# Interface mutations in a minibinder against glutathione S-transferase YfcF

The target was YfcF, a bacterial glutathione S-transferase. Its site comprised one face of a helix, the loop preceding it, and a second loop leading into another helix. All structures and binding effects described here were predicted by computation, and none was measured experimentally.

Target sequence: MKLIIGNKNYSSWSLRGWLAAKQSGLGFEELTVDIAGEDWEARKREDGEFQPSAGKVPLLWDGETVIWDSLAIMEYLADKVGRDRFWPKDDTARGMARAMVAEMHSSYLPLRRECPMNIRRQVEGHSVSEECRQDIIRILTLWAEARARFGAGGPFLFGTFGAADIFYAPIVSRFLTYGVNVPGFAQAYMQAVWEHDWMVQWREASEAEEWTISAYEEVADA

Starting binder, 88 residues: MSSSSSPRNVYMHIERKLPDTFLVALIAENGNIYSAGVFTYDSDTNELTVVSSDDDFPLDDDLLDLLRSKLREMIDEDEDSVEFKVKL

This is the structural model for those sequences.
Amino acid sequence: MKLIIGNKNYSSWSLRGWLAAKQSGLGFEELTVDIAGEDWEARKREDGEFQPSAGKVPLLWDGETVIWDSLAIMEYLADKVGRDRFWPKDDTARGMARAMVAEMHSSYLPLRRECPMNIRRQVEGHSVSEECRQDIIRILTLWAEARARFGAGGPFLFGTFGAADIFYAPIVSRFLTYGVNVPGFAQAYMQAVWEHDWMVQWREASEAEEWTISAYEEVADA
Amino acid sequence: MSSSSSPRNVYMHIERKLPDTFLVALIAENGNIYSAGVFTYDSDTNELTVVSSDDDFPLDDDLLDLLRSKLREMIDEDEDSVEFKVKL
Repeated sequence: MKLIIGNKNYSSWSLRGWLAAKQSGLGFEELTVDIAGEDWEARKREDGEFQPSAGKVPLLWDGETVIWDSLAIMEYLADKVGRDRFWPKDDTARGMARAMVAEMHSSYLPLRRECPMNIRRQVEGHSVSEECRQDIIRILTLWAEARARFGAGGPFLFGTFGAADIFYAPIVSRFLTYGVNVPGFAQAYMQAVWEHDWMVQWREASEAEEWTISAYEEVADA
Repeated sequence: MSSSSSPRNVYMHIERKLPDTFLVALIAENGNIYSAGVFTYDSDTNELTVVSSDDDFPLDDDLLDLLRSKLREMIDEDEDSVEFKVKL
């Protein structure tokens, strides 16, 4: 399989697709592209490899099968390797996990806009709108419920690392970069995600990445 | 007041999850979350339990009494979310 991803420091959707590929346990080649690079627009139009998604990342090739969108990639891989690799076995836990993933996939635009993923950066005194604060509170409420009801088997949202953690891992990075104050249970969860071997690999790759996206840095500079 | 950064006036935001579990955020005047905690509350016994909180979350008796009163009100009125001003 081949996974095409964007800038590791900035592309939260690419991180979700990459974590899904790692969670599957399947072998894959990765290609990282600078989505803000001067040649990217030409590559999107001229290289058929990028055409099915119109250059959107992440993009998975599995032989002749092409899948774009991080949630679609994750569910495709879950069908290949078994649902229980990504989702809780218990129906009630799995229902909540799927709802949380779907909500993350479709929501939190104020948080995503005001606290863009910037893994290698730390920001002090960052101010957020009321709408962004409401997103943060909603996320903490969902984390609290998942941990309290279903988290006994390990340090991740539903115990073991799975689909919900894959989808909320970029949120963990946003909270760390922008200094969001959180309850002790969320601090512990965020630490477990941030210290996960795959997150350490992605962080190291982000530190080694020379690309910058000025719009993201300008939000952090504000 | 260079030696103290604790806000004197905050907004308390409470989100109810499960009938007896509440996320409580204290919001500074600049709009940022100053501190947060997770609590359970039993309206039959008036028992408030701290499940988890920031080190900086104020747990003095006056604030906890206010919180019990608001959580009971939320349960009685079937409210899922409230926000109001508090002086620390």

The binder's first two strands lay against the target helix spanning Glu130 to Arg149. A binder loop containing Gly31, Asn32 and Ile33 formed hydrogen bonds with the target, while the third and fourth strands met target Asn181 to Phe185. Each trial was compared with the best design so far, termed the template.

## Trial 1: Tyr11→Lys, Thr21→Arg, Ser53→Ala

Introduced together, these mutations improved predicted binding and were carried forward. Arg21, in the second strand, reached target Ala148, whereas threonine had made no stable contact. Lys11 replaced an unengaged tyrosine and approached the like charge of target Arg133, while position 53 still only grazed target Pro183 and Gly184. Arginine's longer reach may explain the gain, but its effect was not isolated.

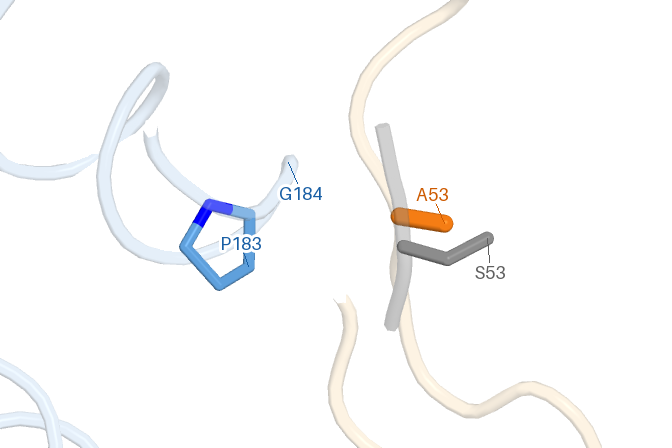
Ser53→Ala beside target Pro183 and Gly184, with the old side chain gray, the new one orange and target residues blue. Dashes in these pictures mark polar contacts in a single prediction; some don't hold up in repeat predictions, and the text doesn't count them.

## Trial 2: Val38→Glu, Asp54→Arg

Relative to the template, this pair sharply lowered predicted affinity. Third-strand Val38 had packed against target Pro183 and Phe185, while Asp54 lay in a peripheral loop. The variant had no reliable binding pose, plausibly because a carboxylate was costly to bury against those nonpolar rings.

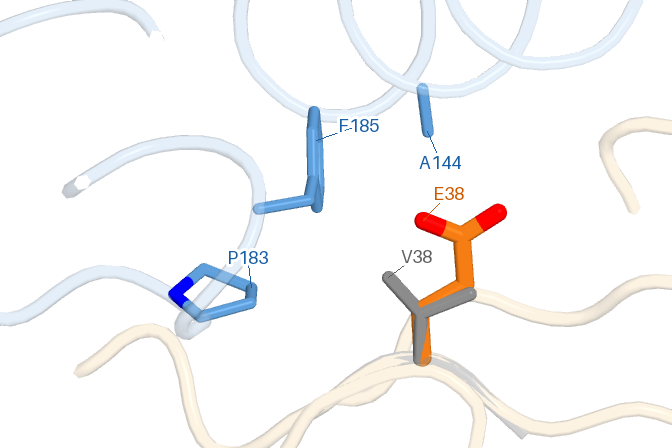
Val38→Glu overlaid on the template pose, with target Ala144, Pro183 and Phe185.

## Trial 3: His13→Met, Ile33→Thr

This variant was modelled as a severely compromised binder. First-strand His13 had rested on target Ile137, and Ile33 had packed against target Arg133 and Ile136 while its backbone bonded to Asn181. No dependable complex emerged. The smaller, polar threonine may have covered that patch poorly, although losing histidine could also have mattered.

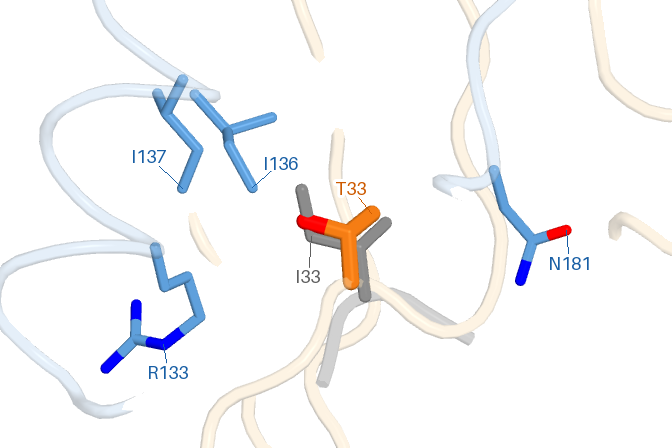
Ile33→Thr overlaid on the template pose, with target Arg133, Ile136, Ile137 and Asn181.

## Trial 4: Ala25→Met, Asp54→Met

These mutations greatly compromised predicted affinity. Second-strand Ala25 had sat directly against target Ile137, whereas Asp54 had only brushed the region around target Pro183. The binder could no longer be placed with confidence, perhaps because methionine overfilled a space suited to alanine's methyl group.

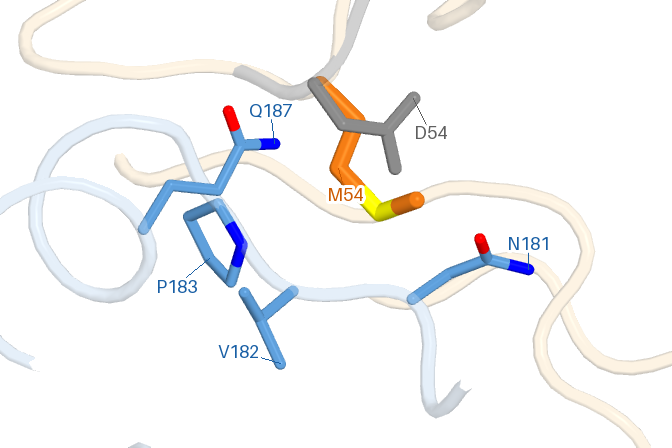
Asp54→Met overlaid on the template pose, with target Asn181, Val182, Pro183 and Gln187.

## Trial 5: His13→Arg, Arg21→Leu, Ile33→Val

Introduced into the template, these mutations were a major setback for predicted binding. The original residues had contacted the target helix at Ile137, at Ala148, and at Arg133 and Ile136, respectively. Placing a charge against target Ile137 or shortening binder Ile33 could each have disrupted packing, but the pose was too uncertain to identify a cause.

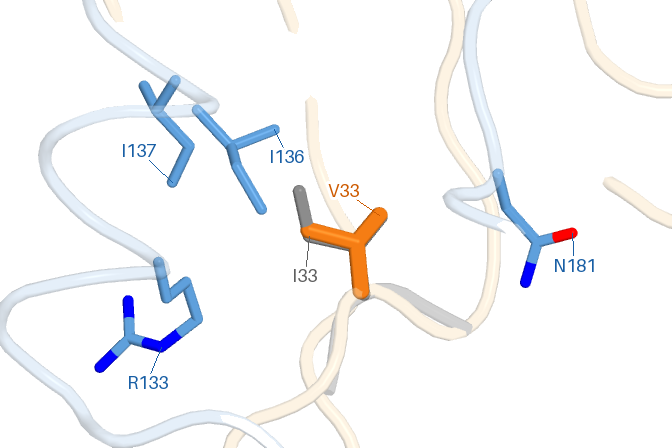
Ile33→Val overlaid on the template pose, with target Arg133, Ile136, Ile137 and Asn181.

## Trial 6: Asn30→Tyr

With Asn30→Tyr, predicted affinity fell far below that of the template. This loop residue had only skimmed target Ser127 and Val128, so its contacts did not explain the loss of a defined pose. Asparagine readily adopts turn conformations less accessible to most residues and may have shaped the binder loop.

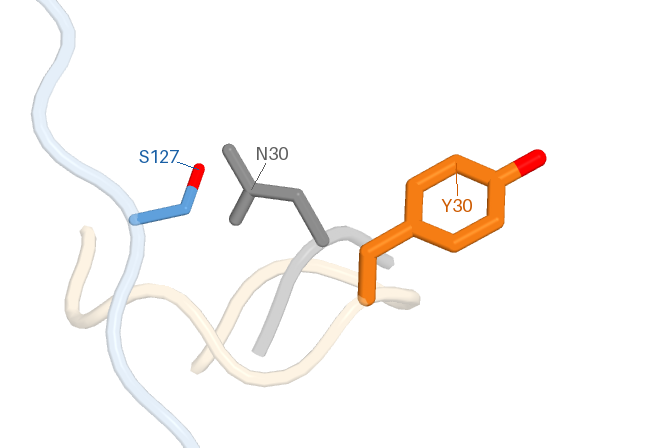
Asn30→Tyr overlaid on the template pose, with target Ser127.

## Trial 7: Arg21→Trp, Ile27→Trp, Val38→Arg

This variant behaved as a much poorer binder in the predictions. Arg21 and Ile27 had contacted target Ala148 and Arg133, respectively, and Val38 had covered target Pro183 and Phe185. No convincing pose remained. Two bulky rings on the second strand and a charge facing a nonpolar patch were all possible causes.

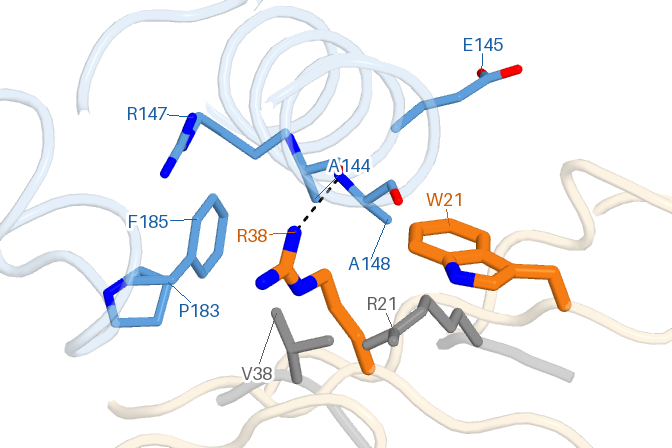
Val38→Arg and Arg21→Trp with target Ala144, Glu145, Arg147, Ala148, Pro183 and Phe185.

## Trial 8: Asn32→Thr, Tyr34→Gln, Ser52→Pro

These mutations severely reduced computed affinity. All three original residues had formed hydrogen bonds: Asn32 to the target backbone at His126 and Val128, Tyr34 through its own backbone to target Asn181, and Ser52 to the target backbone at Phe185. The new pose was unresolved. Proline, lacking both a hydroxyl and a backbone NH, may have removed a bond and distorted the fourth strand.

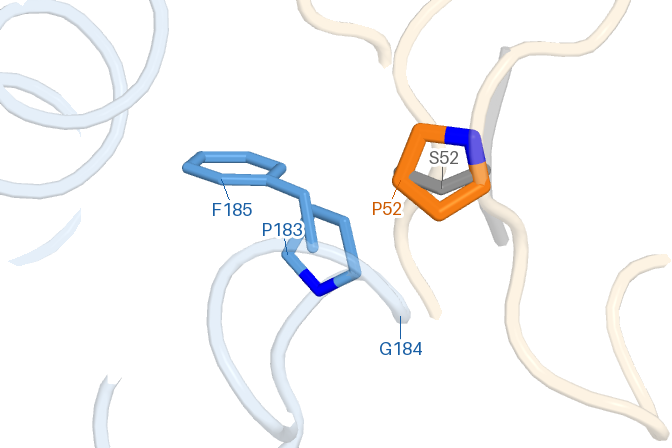
Ser52→Pro overlaid on the template pose, with target Pro183, Gly184 and Phe185.

## Trial 9: Asn32→His, Glu83→Asp

Introduced together, these mutations were a large setback for modelled binding. Asn32 had bonded to the target loop, and fifth-strand Glu83 had formed a salt bridge with target Arg133. The variant lacked a trustworthy pose. Histidine may not have reproduced the amide's bonding geometry, and aspartate retained the charge but offered less reach.

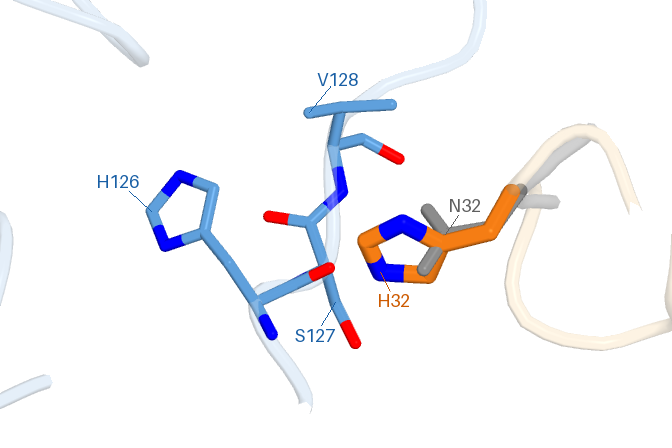
Asn32→His overlaid on the template pose, with target His126, Ser127 and Val128.

## Trial 10: Ala53→Gly

Relative to the template, Ala53→Gly greatly lowered expected affinity. Ala53 had made only marginal contact with target Pro183 and Gly184, too little to explain why the pose became uncertain. Since both serine and alanine had been accommodated, glycine's flexibility may have loosened the strand carrying binder Ser52.

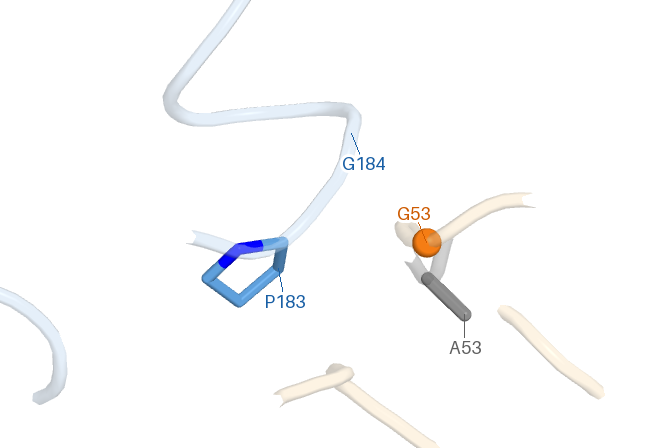
Ala53→Gly overlaid on the template pose, with target Pro183 and Gly184.

## Trial 11: Leu18→Val, Tyr34→Val

The double valine variant was predicted to be a far weaker binder. First-strand Leu18 had lain against target Glu145 and Arg149, which a shorter side chain might not reach. Tyr34 had bonded to the target through its backbone, so its ring may instead have supported the binder's fold. No reliable pose was available to distinguish these explanations.

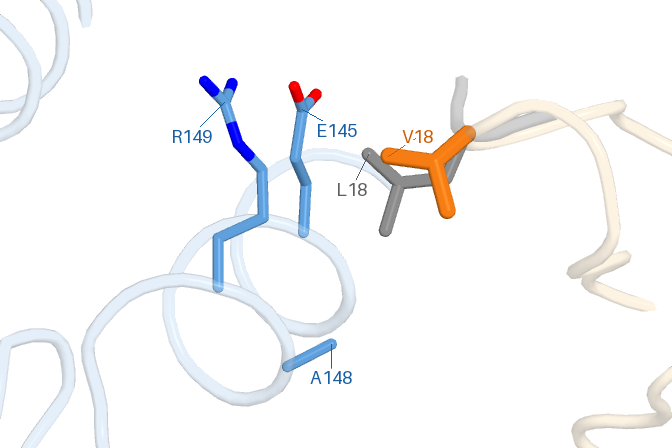
Leu18→Val with target Glu145, Ala148 and Arg149.

## Trial 12: Asn30→Leu, Glu83→Gln

These mutations compromised predicted affinity. The binder adopted a different pose in which neither new residue held a stable target contact. Neutral glutamine could not retain the salt bridge to target Arg133, and leucine, like tyrosine earlier, may have disturbed the loop at binder position 30.

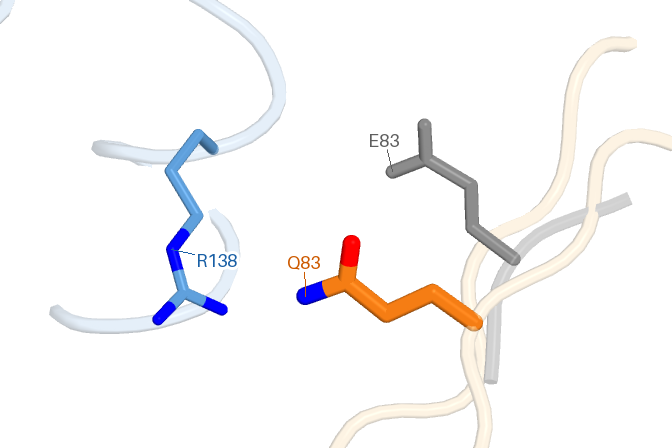
Glu83→Gln with the template overlaid on the new pose, showing target Arg138.

## Trial 13: Glu15→Ala, Asp54→Lys

Introduced into the template, this pair was a large improvement for predicted binding and was carried forward. Lys54 packed against target Asn181, where aspartate had made only glancing contact. First-strand Glu15 had pressed on target Ile137, whereas alanine lightly touched Ile137 and Thr141. Both lysine's reach and the removal of a carboxylate from a nonpolar surface may have helped.

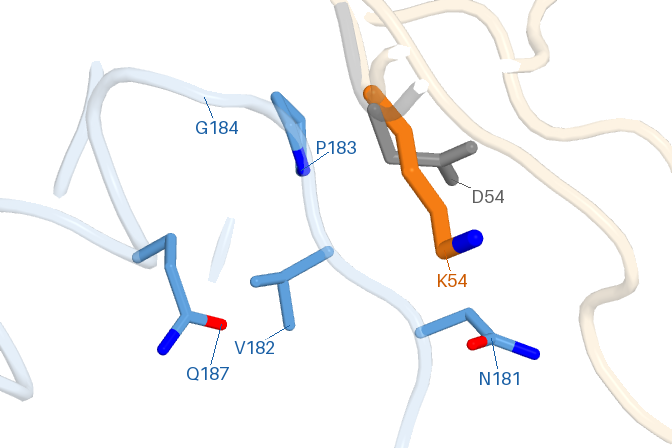
Asp54→Lys with target Asn181, Val182, Pro183, Gly184 and Gln187.

## Trial 14: Ile27→Asp, Gly31→Ser, Asn32→His

With these mutations, computed affinity dropped far below that of the new template. Ile27 had packed against target Arg133, Gly31 had bonded to it through the backbone, and Asn32 had held the adjacent target loop. The binder's placement became unreliable. Any attraction between aspartate and the target arginine apparently did not offset altered packing and loop geometry.

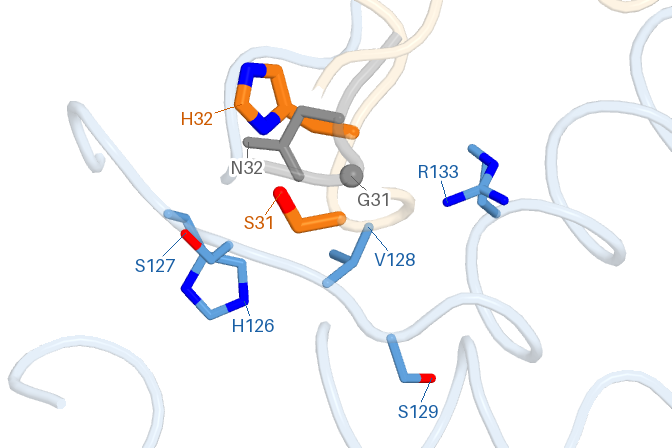
Asn32→His and Gly31→Ser overlaid on the template pose, with target His126, Ser127, Val128, Ser129 and Arg133.

## Trial 15: Lys54→Asp

Variant Lys54→Asp behaved as a weaker binder in the predictions. Packing against target Asn181 reverted to marginal contact, although binder Leu23 gained a contact with target Pro183. This reversal isolated a benefit of Lys54 over aspartate, which could reflect its length, its charge or both.

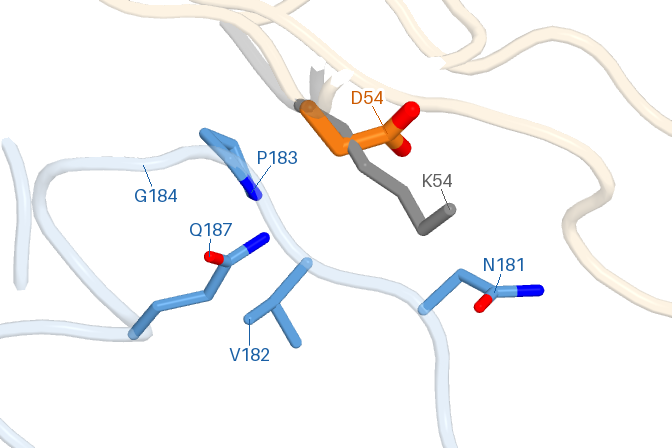
Lys54→Asp with target Asn181, Val182, Pro183, Gly184 and Gln187.

## Trial 16: Ile33→Val, Ala36→Ile

These mutations strongly compromised modelled affinity. Ile33 had covered target Arg133 and Ile136, and third-strand Ala36 had rested on target Pro183. No credible pose was obtained. Although both replacements were hydrophobic, valine may have left a gap while isoleucine crowded the proline.

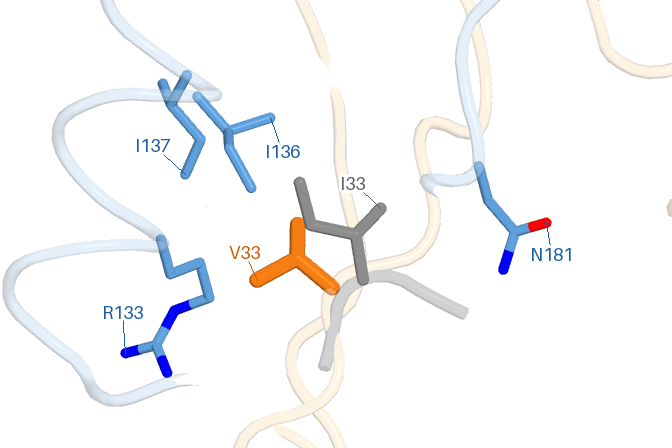
Ile33→Val overlaid on the template pose, with target Arg133, Ile136, Ile137 and Asn181.

## Trial 17: Lys17→His

Introduced alone, Lys17→His improved predicted binding and was carried forward. The first-strand lysine had contacted target Thr141, Leu142 and Glu145, forming a salt bridge with the last, but lay near positively charged Arg138. Histidine packed against target Thr141, Ala144 and Glu145. Binder Leu23 also exchanged target Ile137 for Thr141, and binder Leu18 lost contact with target Glu145. Reduced repulsion and the fit of a largely neutral ring plausibly outweighed the lost salt bridge.

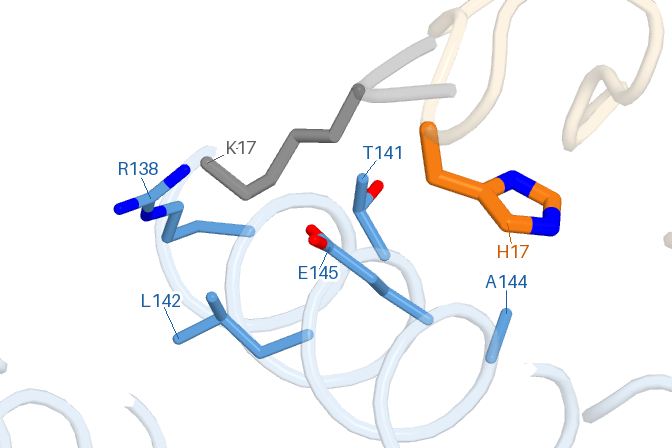
Lys17→His with target Arg138, Thr141, Leu142, Ala144 and Glu145.

## Trial 18: Gly31→Trp, Glu83→Tyr

Relative to the template, this pair greatly lowered predicted affinity. The pose shifted, the backbone bond from position 31 to target Arg133 disappeared, and neither aromatic residue engaged the target steadily. Binder Arg21 and Leu23 also lost target Ala148 and Thr141, respectively. Glu83 had been near target Glu130 but no longer formed a salt bridge in this template, suggesting that replacing the loop glycine was the more disruptive change.

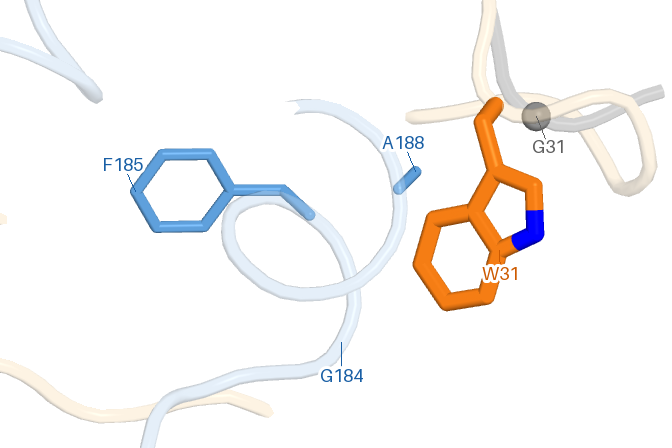
Gly31→Trp with the template overlaid on the new pose, showing target Gly184, Phe185 and Ala188.

## Final design

The best design came from trial 17 and carried Tyr11→Lys, Glu15→Ala, Lys17→His, Thr21→Arg, Ser53→Ala and Asp54→Lys. Its predicted binding was far better than that of the starting binder, and its interface was modelled with confidence.

Final sequence: MSSSSSPRNVKMHIARHLPDRFLVALIAENGNIYSAGVFTYDSDTNELTVVSAKDDFPLDDDLLDLLRSKLREMIDEDEDSVEFKVKL

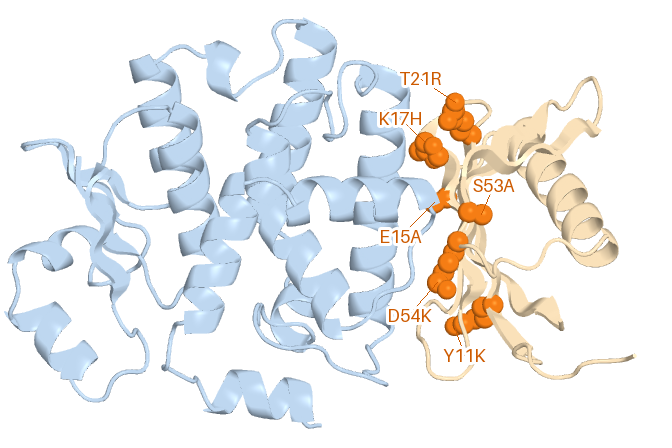
The final complex, with the target pale blue, the binder pale orange and side chains differing from the start as orange spheres.

## What the predictions favored against YfcF

Along the target helix, the predictions favored compact, largely uncharged side chains. Binder His13 and Ala25 met target Ile137, while binder Ala15, His17 and Leu23 gathered around target Thr141. The longer Leu18 and Arg21 reached target Arg149 and Ala148. On the target's Pro183–Phe185 patch, the favored binder presented small nonpolar Ala36 and Val38 and hydrogen-bonding Ser52, with Lys54 and the Tyr34 backbone engaging target Asn181.

The binder loop was best left intact, with Gly31 and Asn32 supplying hydrogen bonds and Ile33, alongside Ile27, providing hydrophobic packing against target Arg133. Every variant altering positions 30 to 33 lowered predicted affinity.

Single mutations supported His17 over lysine, Lys54 over aspartate, Asn30 over tyrosine and Ala53 over glycine. Combined mutations suggested, less directly, avoiding charge at binder position 38, bulk at 25, 31 and 36, smaller residues at 33, and proline at 52.